# A Minibinder for an ABM Domain-Containing Protein from Thalassotalea

The starting design was a 65-residue minibinder that lay against its target, an ABM domain-containing protein from Thalassotalea, through its second and third helices and the loop between them. All structures and effects on binding described here were computed, not measured.

Target sequence: MIHRVNQFYAADNQAQSLKEFFQELVDYINNSEGCMGCQLLQDEQDDSHFVILEQWQTKEAHQASLNQYPADKMQAAMPLFGKPPEGDYYTLIKE

Starting binder sequence: DEEMSEEEKELEEMFRKAIEGVKNGKIDIKKLAKLLFLAMYGMDNERLKRLYRELMSLYFKKRKQ

Folding the sequences together gives this model.
């Protein structure tokens, strides 16, 4: 099991649109083979700041989910981001 | 840094071509979106992360102009 933690910032006036996009993205991720869980978080002090926490059986399952995500949806989301997304893999140490 | 999978080598080439395209004003938004989503999903290679940051810095700077 591997964890993914991603951080995002919406473009000006796009926080609600980005939130709606992520709600749909999280549904896609949760239905992907090898996904063990996915949580969408919004910063309480900055509505434009989001975190997505993902749990995957393997990095390969995570990457396969990416390859199947619709390209037109990827393209449509680009104007919603205000900063480059950032993320890394983590191993679970303790629950 | 020394050992990359074939998929990572292909990604590096994609990043380098996309950077050149943005510098030359010839942005393929579909490929750019794909590379941004790959950063969301799968990069733990420091060379690829540096290329991603370079590409996105160029893109977001040009988008604001």
């Amino acid at each position: 099991m591997i964890h993914r933690v991603n951080q995002f910032y919406a473009a000006d006036n796009q926080a609600q649109s980005l939130k709606e996009f992520f709600q749909e993205l999280v549904d896609y991720i949760n239905n992907s083979e090898g996904c063990m869980g996915c949580q969408l978080l919004q910063d309480e002090q900055d509505d434009s700041h989001f975190v997505i926490l993902e749990q995957w059986q393997t990095k390969e399952a995570h990457q396969a989910s990416l390859n199947q995500y619709p390209a037109d949806k990827m393209q449509a989301a680009m104007p919603l981001f205000g900063k480059p997304p950032e993320g890394d893999y983590y191993t679970l140490i303790k629950e | 840094d020394e050992e990359m999978s074939e998929e990572e080598k292909e990604l590096e080439e994609m990043f380098r071509k996309a950077i050149e395209g943005v510098k030359n004003g010839k942005i393929d938004i579909k490929k750019l979106a794909k590379l941004l989503f790959l950063a969301m999903y799968g990069m733990d290679n420091e060379r690829l992360k540096r290329l991603y940051r370079e590409l996105m810095s160029l893109y977001f700077k040009k988008r604001k102009q």

Binder helix 2 presented I29, L32, A33, L36 and F37 to a largely nonpolar surface around target M74 and M78. Where that helix ended, the binder's backbone formed hydrogen bonds with target R4, H62, Q63 and Y89. Helix 3 ran along the target segment from M78 to D88. Each variant was compared with its parent, the best design up to that point.

## 1. M40L

According to the prediction, the M40L variant bound the target about as well as the parent, which was retained. Near the end of helix 2, leucine reproduced methionine's packing against target F8 and P85 and its backbone hydrogen bond to target R4. Binder A39 lost its own bond to R4, apparently at little cost.

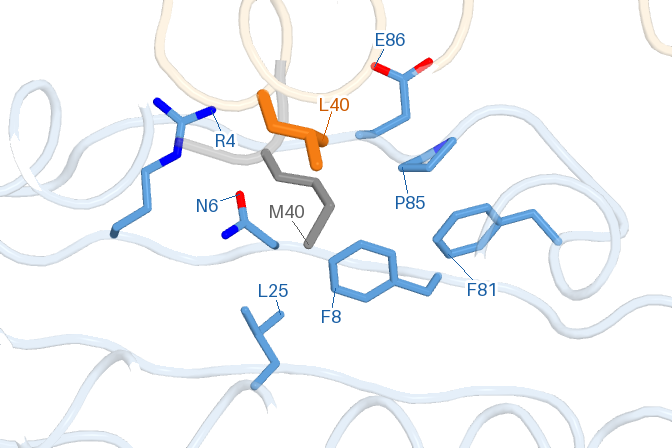
Binder mutation M40L, with the old side chain gray, the new one orange, and target residues including R4, F8 and P85 blue. Dashes in these pictures mark polar contacts in a single prediction; only those that persist from model to model count as bonds in the text.

## 2. Y59Q

With Y59Q, predicted binding moved sharply downward, and the mutation was discarded. The helix 3 tyrosine had rested on target M78, whereas the glutamine variant could not be placed reliably on the target. Aromatic rings pair well with methionine, and a flexible, polar amide was probably a poor substitute.

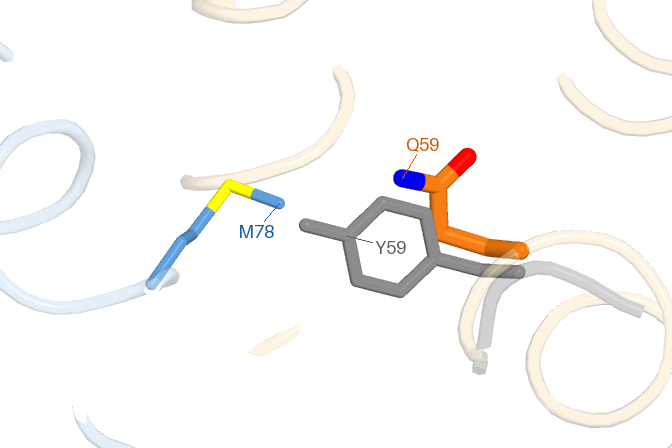
Binder mutation Y59Q with target M78.

## 3. Y41W

Were the binder to take on Y41W, the expected result would be essentially no change in binding, so the parent stayed. At the end of helix 2, tyrosine had touched target I29, H62 and L66, with backbone hydrogen bonds to H62 and Y89. Tryptophan gave up the I29 contact and the H62 bond, suggesting that the exact fit of this ring mattered little.

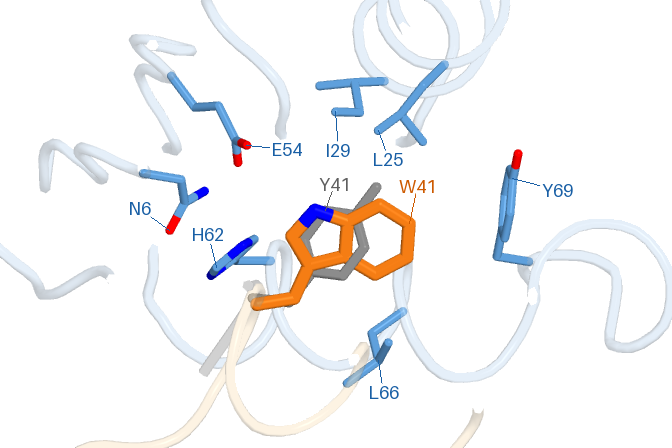
Binder mutation Y41W among target residues including I29, H62 and L66.

## 4. M56S

When M56S was tried, modelled binding dropped, and the variant was set aside. Serine still reached target P84 from helix 3, as methionine had. In helix 2, however, binder I29 and L32 lost target M78, and binder L36 lost target F81. The long nonpolar side chain may have helped seat the two helices together.

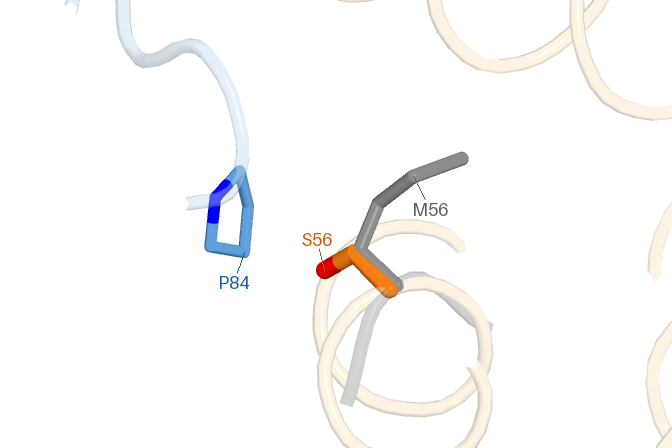
Binder mutation M56S with target P84.

## 5. A33F

For this binder, A33F was predicted to hinder binding and was not kept. The helix 2 alanine had fitted against target M74 and M78, while phenylalanine met only M78. Binder L36 also parted from target F81 and P85, and binder Y52 from target P84, as though the ring had wedged a close-fitting interface open.

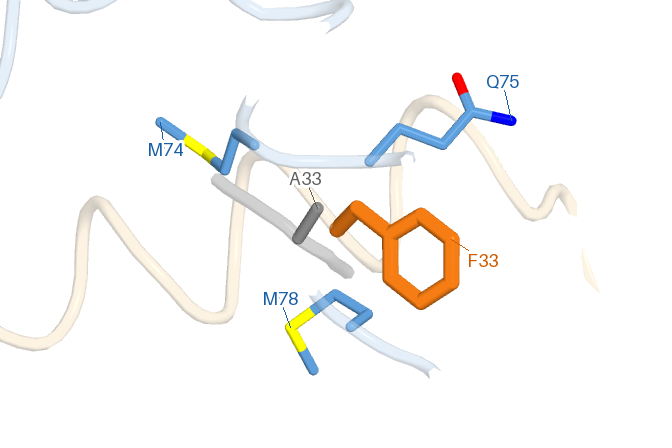
Binder mutation A33F with target M74, Q75 and M78.

## 6. Y52L

Y52L was flagged in the prediction as probably looser than the parent and was dropped. Tyrosine in helix 3 had covered target P84 and hydrogen-bonded to the backbone of target P85. Leucine offered neither a ring nor a hydroxyl, a plausible cause, although the variant's placement was too uncertain for its contacts to be read.

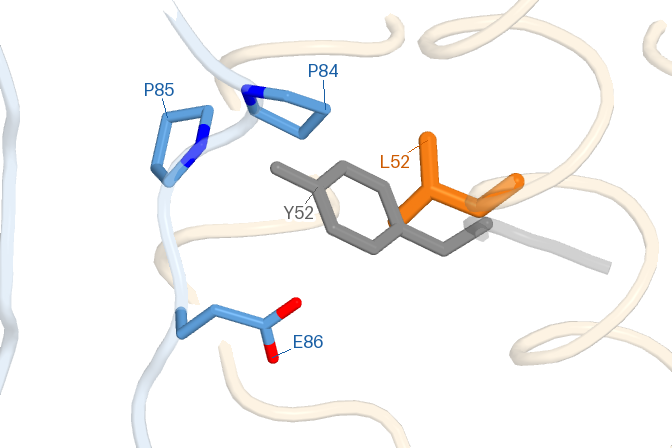
Binder mutation Y52L with target P84, P85 and E86.

## 7. D44Y

By the prediction, the D44Y variant bound much as the parent did, and it was not adopted. The loop aspartate had formed a salt bridge with target K59 and leaned on target Y89, whereas tyrosine found no lasting partner. Those interactions seemed dispensable, as salt bridges often are when water competes for the charges.

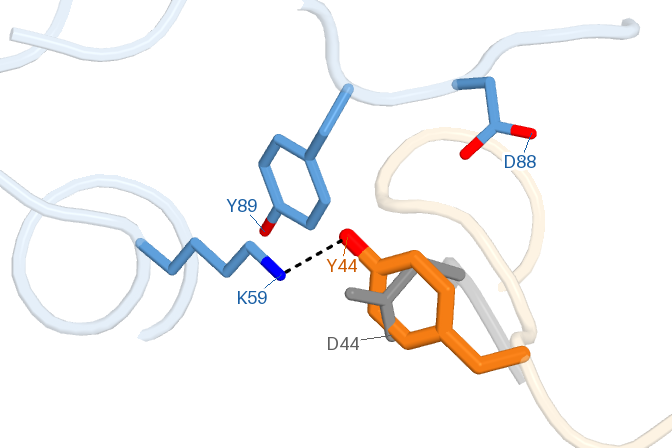
Binder mutation D44Y with target K59, D88 and Y89.

## 8. R63N

For R63N, the direction of computed binding was downward, and the parent remained. Late in helix 3, arginine had hydrogen-bonded to the backbone of target M78 and F81. No dependable arrangement of the complex emerged with asparagine, which can donate hydrogen bonds but was presumably too short to reach the same carbonyls.

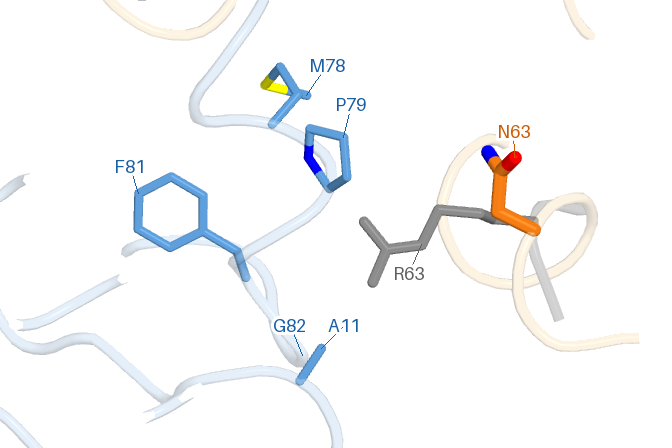
Binder mutation R63N with target A11, M78, P79, F81 and G82.

## 9. R63S

Giving the binder R63S resulted in a predicted loss of binding, so arginine was retained. Serine made no persistent contact in place of the bonds to the backbone of target M78 and F81. Together with asparagine, it suggested that polarity alone was insufficient without arginine's length or charge.

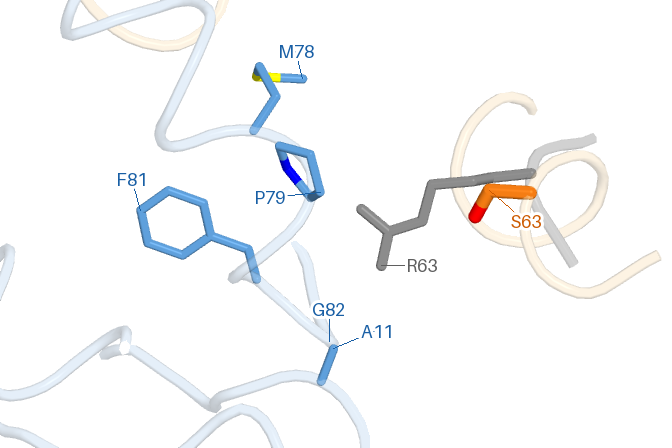
Binder mutation R63S with target A11, M78, P79, F81 and G82.

## 10. Y41M

When Y41M was tried, modelled binding held roughly steady, leaving the parent in place. Methionine kept the contact with target L66 and the backbone bond to target Y89, but exchanged target I29 and H62 for Q63 and N67. Binder L32 also lost target M78. As with tryptophan, different side-chain contacts here appeared to be of similar net value.

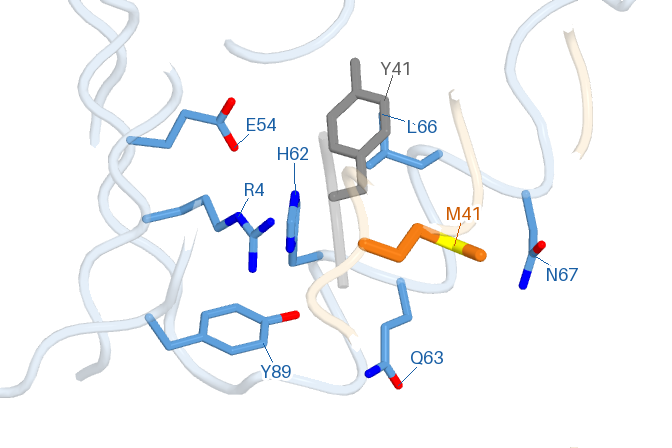
Binder mutation Y41M among target residues including H62, Q63, L66, N67 and Y89.

## 11. M56Q

M56Q greatly hindered this binder's predicted binding and was rejected. Methionine had lain against target P84, but with glutamine the complex had no well-defined geometry. Since glutamine approaches methionine in length, and serine had also fared poorly, nonpolar character was the likely requirement. The contacts did not explain why glutamine cost more than serine.

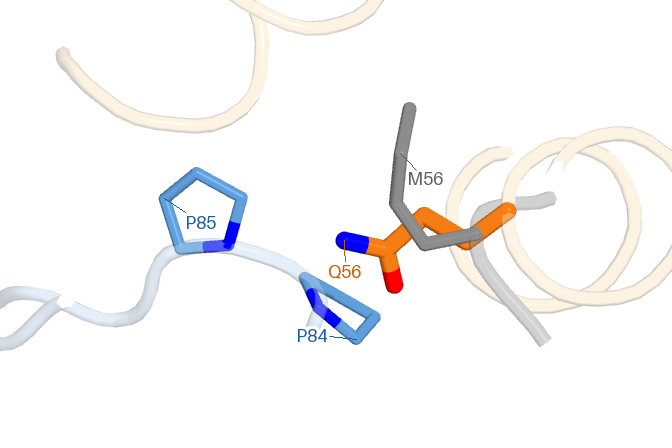
Binder mutation M56Q with target P84 and P85.

## 12. F37Y

The calculation marked F37Y as probably looser than the parent, and it went no further. The helix 2 ring stayed against target Y69 and M74 but traded target F21 for L66. Binder Y41 gained target N6 and F8, while binder A39 lost its backbone bond to target R4. The added hydroxyl may have been too bulky or too polar for this mostly hydrophobic site.

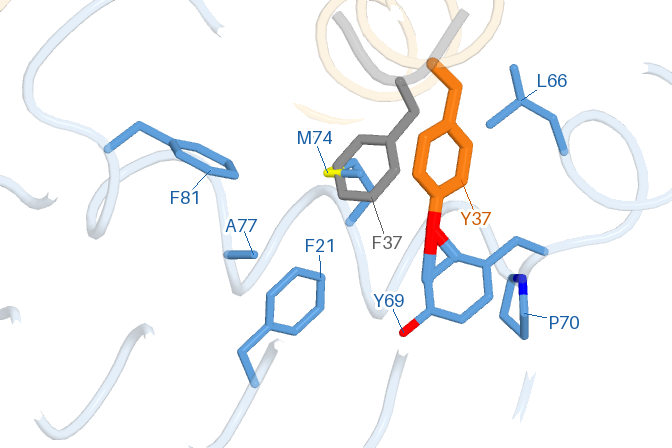
Binder mutation F37Y among target residues including F21, L66, Y69 and M74.

## 13. L36E

According to the prediction, the L36E variant bound worse than the parent, and leucine was kept. From helix 2, glutamate touched target M78, F81 and P85, just as leucine had. The penalty therefore probably came from chemistry: a carboxylate among these nonpolar residues would shed water without gaining a countercharge.

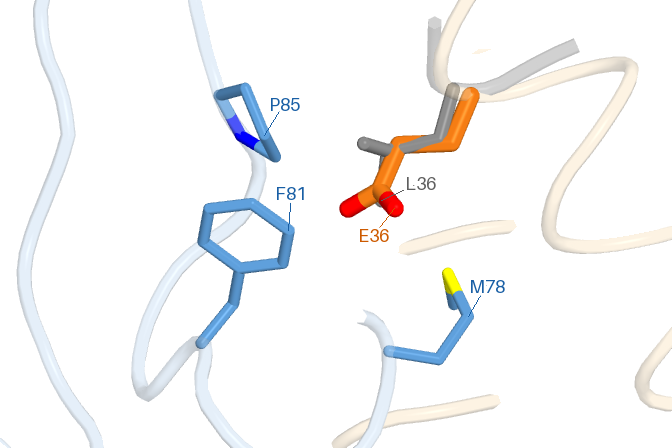
Binder mutation L36E with target M78, F81 and P85.

## 14. Y41G

With Y41G, predicted binding moved upward, and this variant became the parent. Glycine surrendered the ring's packing against target I29, H62 and L66 but preserved the backbone bonds to target H62 and Y89. New hydrogen bonds joined binder K34 to the backbone of target N67, and the backbone of binder M40 to target H62.

Tyrosine, tryptophan and methionine had been roughly interchangeable. Removing their bulk, or allowing backbone angles that glycine readily adopts at helix ends, may have let the main chain settle more favorably.

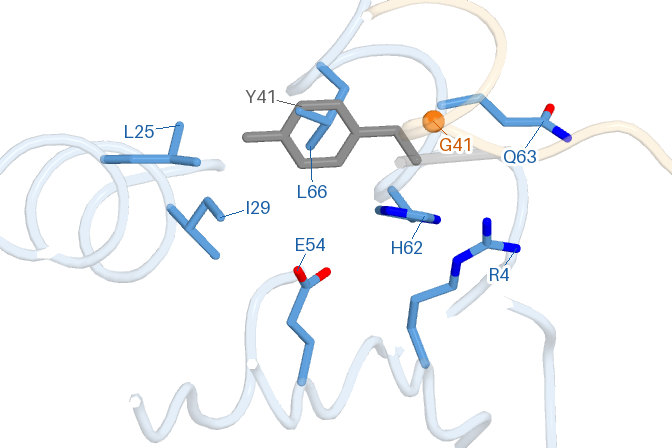
Binder mutation Y41G among target residues including I29, H62, Q63 and L66.

## 15. F37L

Adding F37L to the Y41G parent resulted in a computed improvement in binding, and both mutations were carried forward. Leucine retained target Y69 and M74 and met A71 instead of F21. Binder L36 and M40 now reached target M74, and binder A33 reached target Q75. Against this, binder K34 lost target M74, binder L36 lost target F81, and binder A39 lost its bond to target R4.

Tyrosine had done worse here, albeit in an earlier parent, so a smaller, wholly nonpolar side chain plausibly let helix 2 fit more closely.

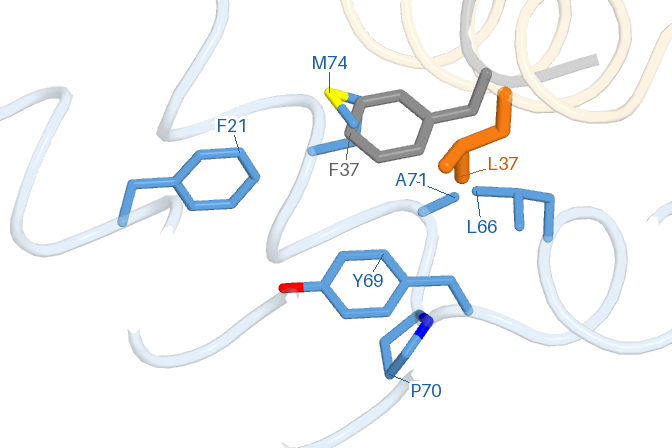
Binder mutation F37L among target residues including F21, Y69, A71 and M74.

## 16. Y52F

When Y52F was tried, modelled binding fell, and the parent was unchanged. In that parent, tyrosine had hydrogen-bonded to the backbone of target P85, a residue that phenylalanine only grazed. Because the mutation removed just the hydroxyl, it pointed to this bond as the important feature, consistent with the leucine result.

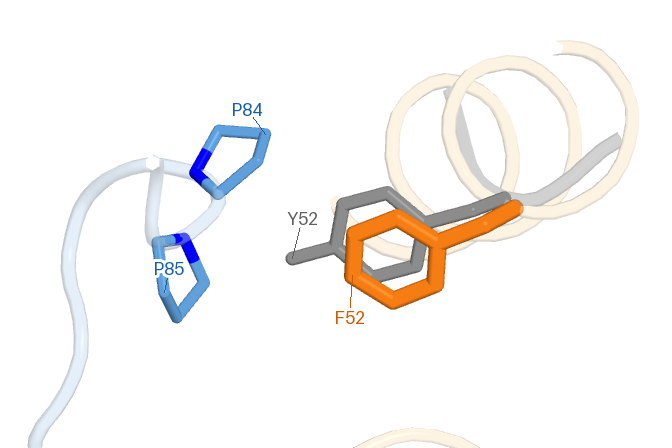
Binder mutation Y52F with target P84 and P85.

## 17. F60I

For the binder carrying Y41G and F37L, F60I was predicted to help binding and was kept. Isoleucine in helix 3 stayed on target G82, K83 and P84 but no longer touched target F81, which binder L36 regained. Binder K34 gained target A71 and binder L37 gained target L66, while the salt bridge from binder D44 to target K59 disappeared. The more compact side chain may have left room for helix 2 to adjust.

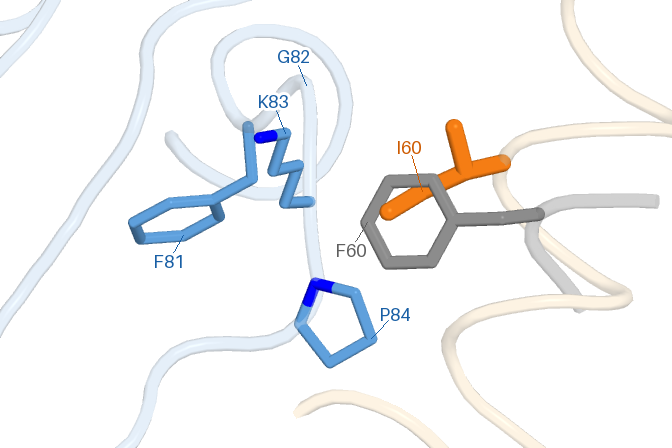
Binder mutation F60I with target F81, G82, K83 and P84.

## The final design

The best design combined F37L, Y41G and F60I. Its predicted binding was far better than that of the starting design, and its interface was modelled with confidence.

Final binder sequence: DEEMSEEEKELEEMFRKAIEGVKNGKIDIKKLAKLLLLAMGGMDNERLKRLYRELMSLYIKKRKQ

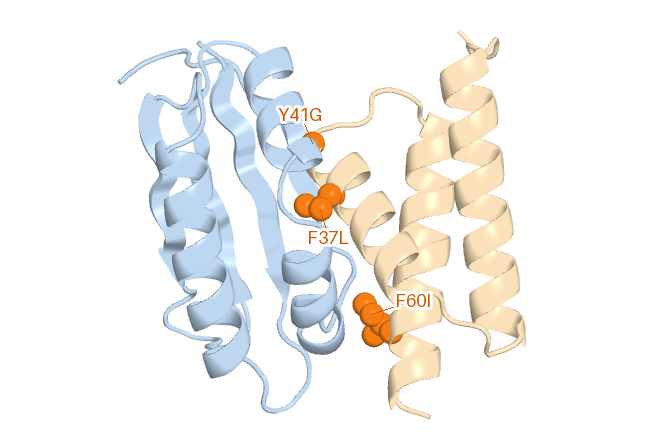
The whole final complex, with the target pale blue, the binder pale orange and the side chains that differ from the start as orange spheres.

## What this target wants from a binder

The predictions favored a compact, nonpolar helix 2 face, with binder I29, L32, A33, L36 and L37 gathered around target M74 and M78. Alanine suited position 33, leucine suited 36 and 37, and either methionine or leucine served at 40. At the helix end, where the binder's backbone bonded to target R4, H62 and Y89, glycine was preferred at 41.

On helix 3, they favored binder Y59 against target M78, and nonpolar M56 and I60 against target P84. They also favored side chains able to hydrogen-bond to the target's backbone: binder Y52 to target P85, and binder R63 to target M78, P79 and F81.

The changes to avoid, by these predictions, were a large ring at binder position 33, a negative charge at 36, tyrosine at 37, polar replacements at 56 or 59, loss of the hydroxyl at 52 and a short side chain at 63. The salt bridge from binder D44 appeared optional. Every retained mutation made a side chain smaller while preserving nonpolar packing or backbone bonds, which suggested that this surface rewarded close fit more than bulk.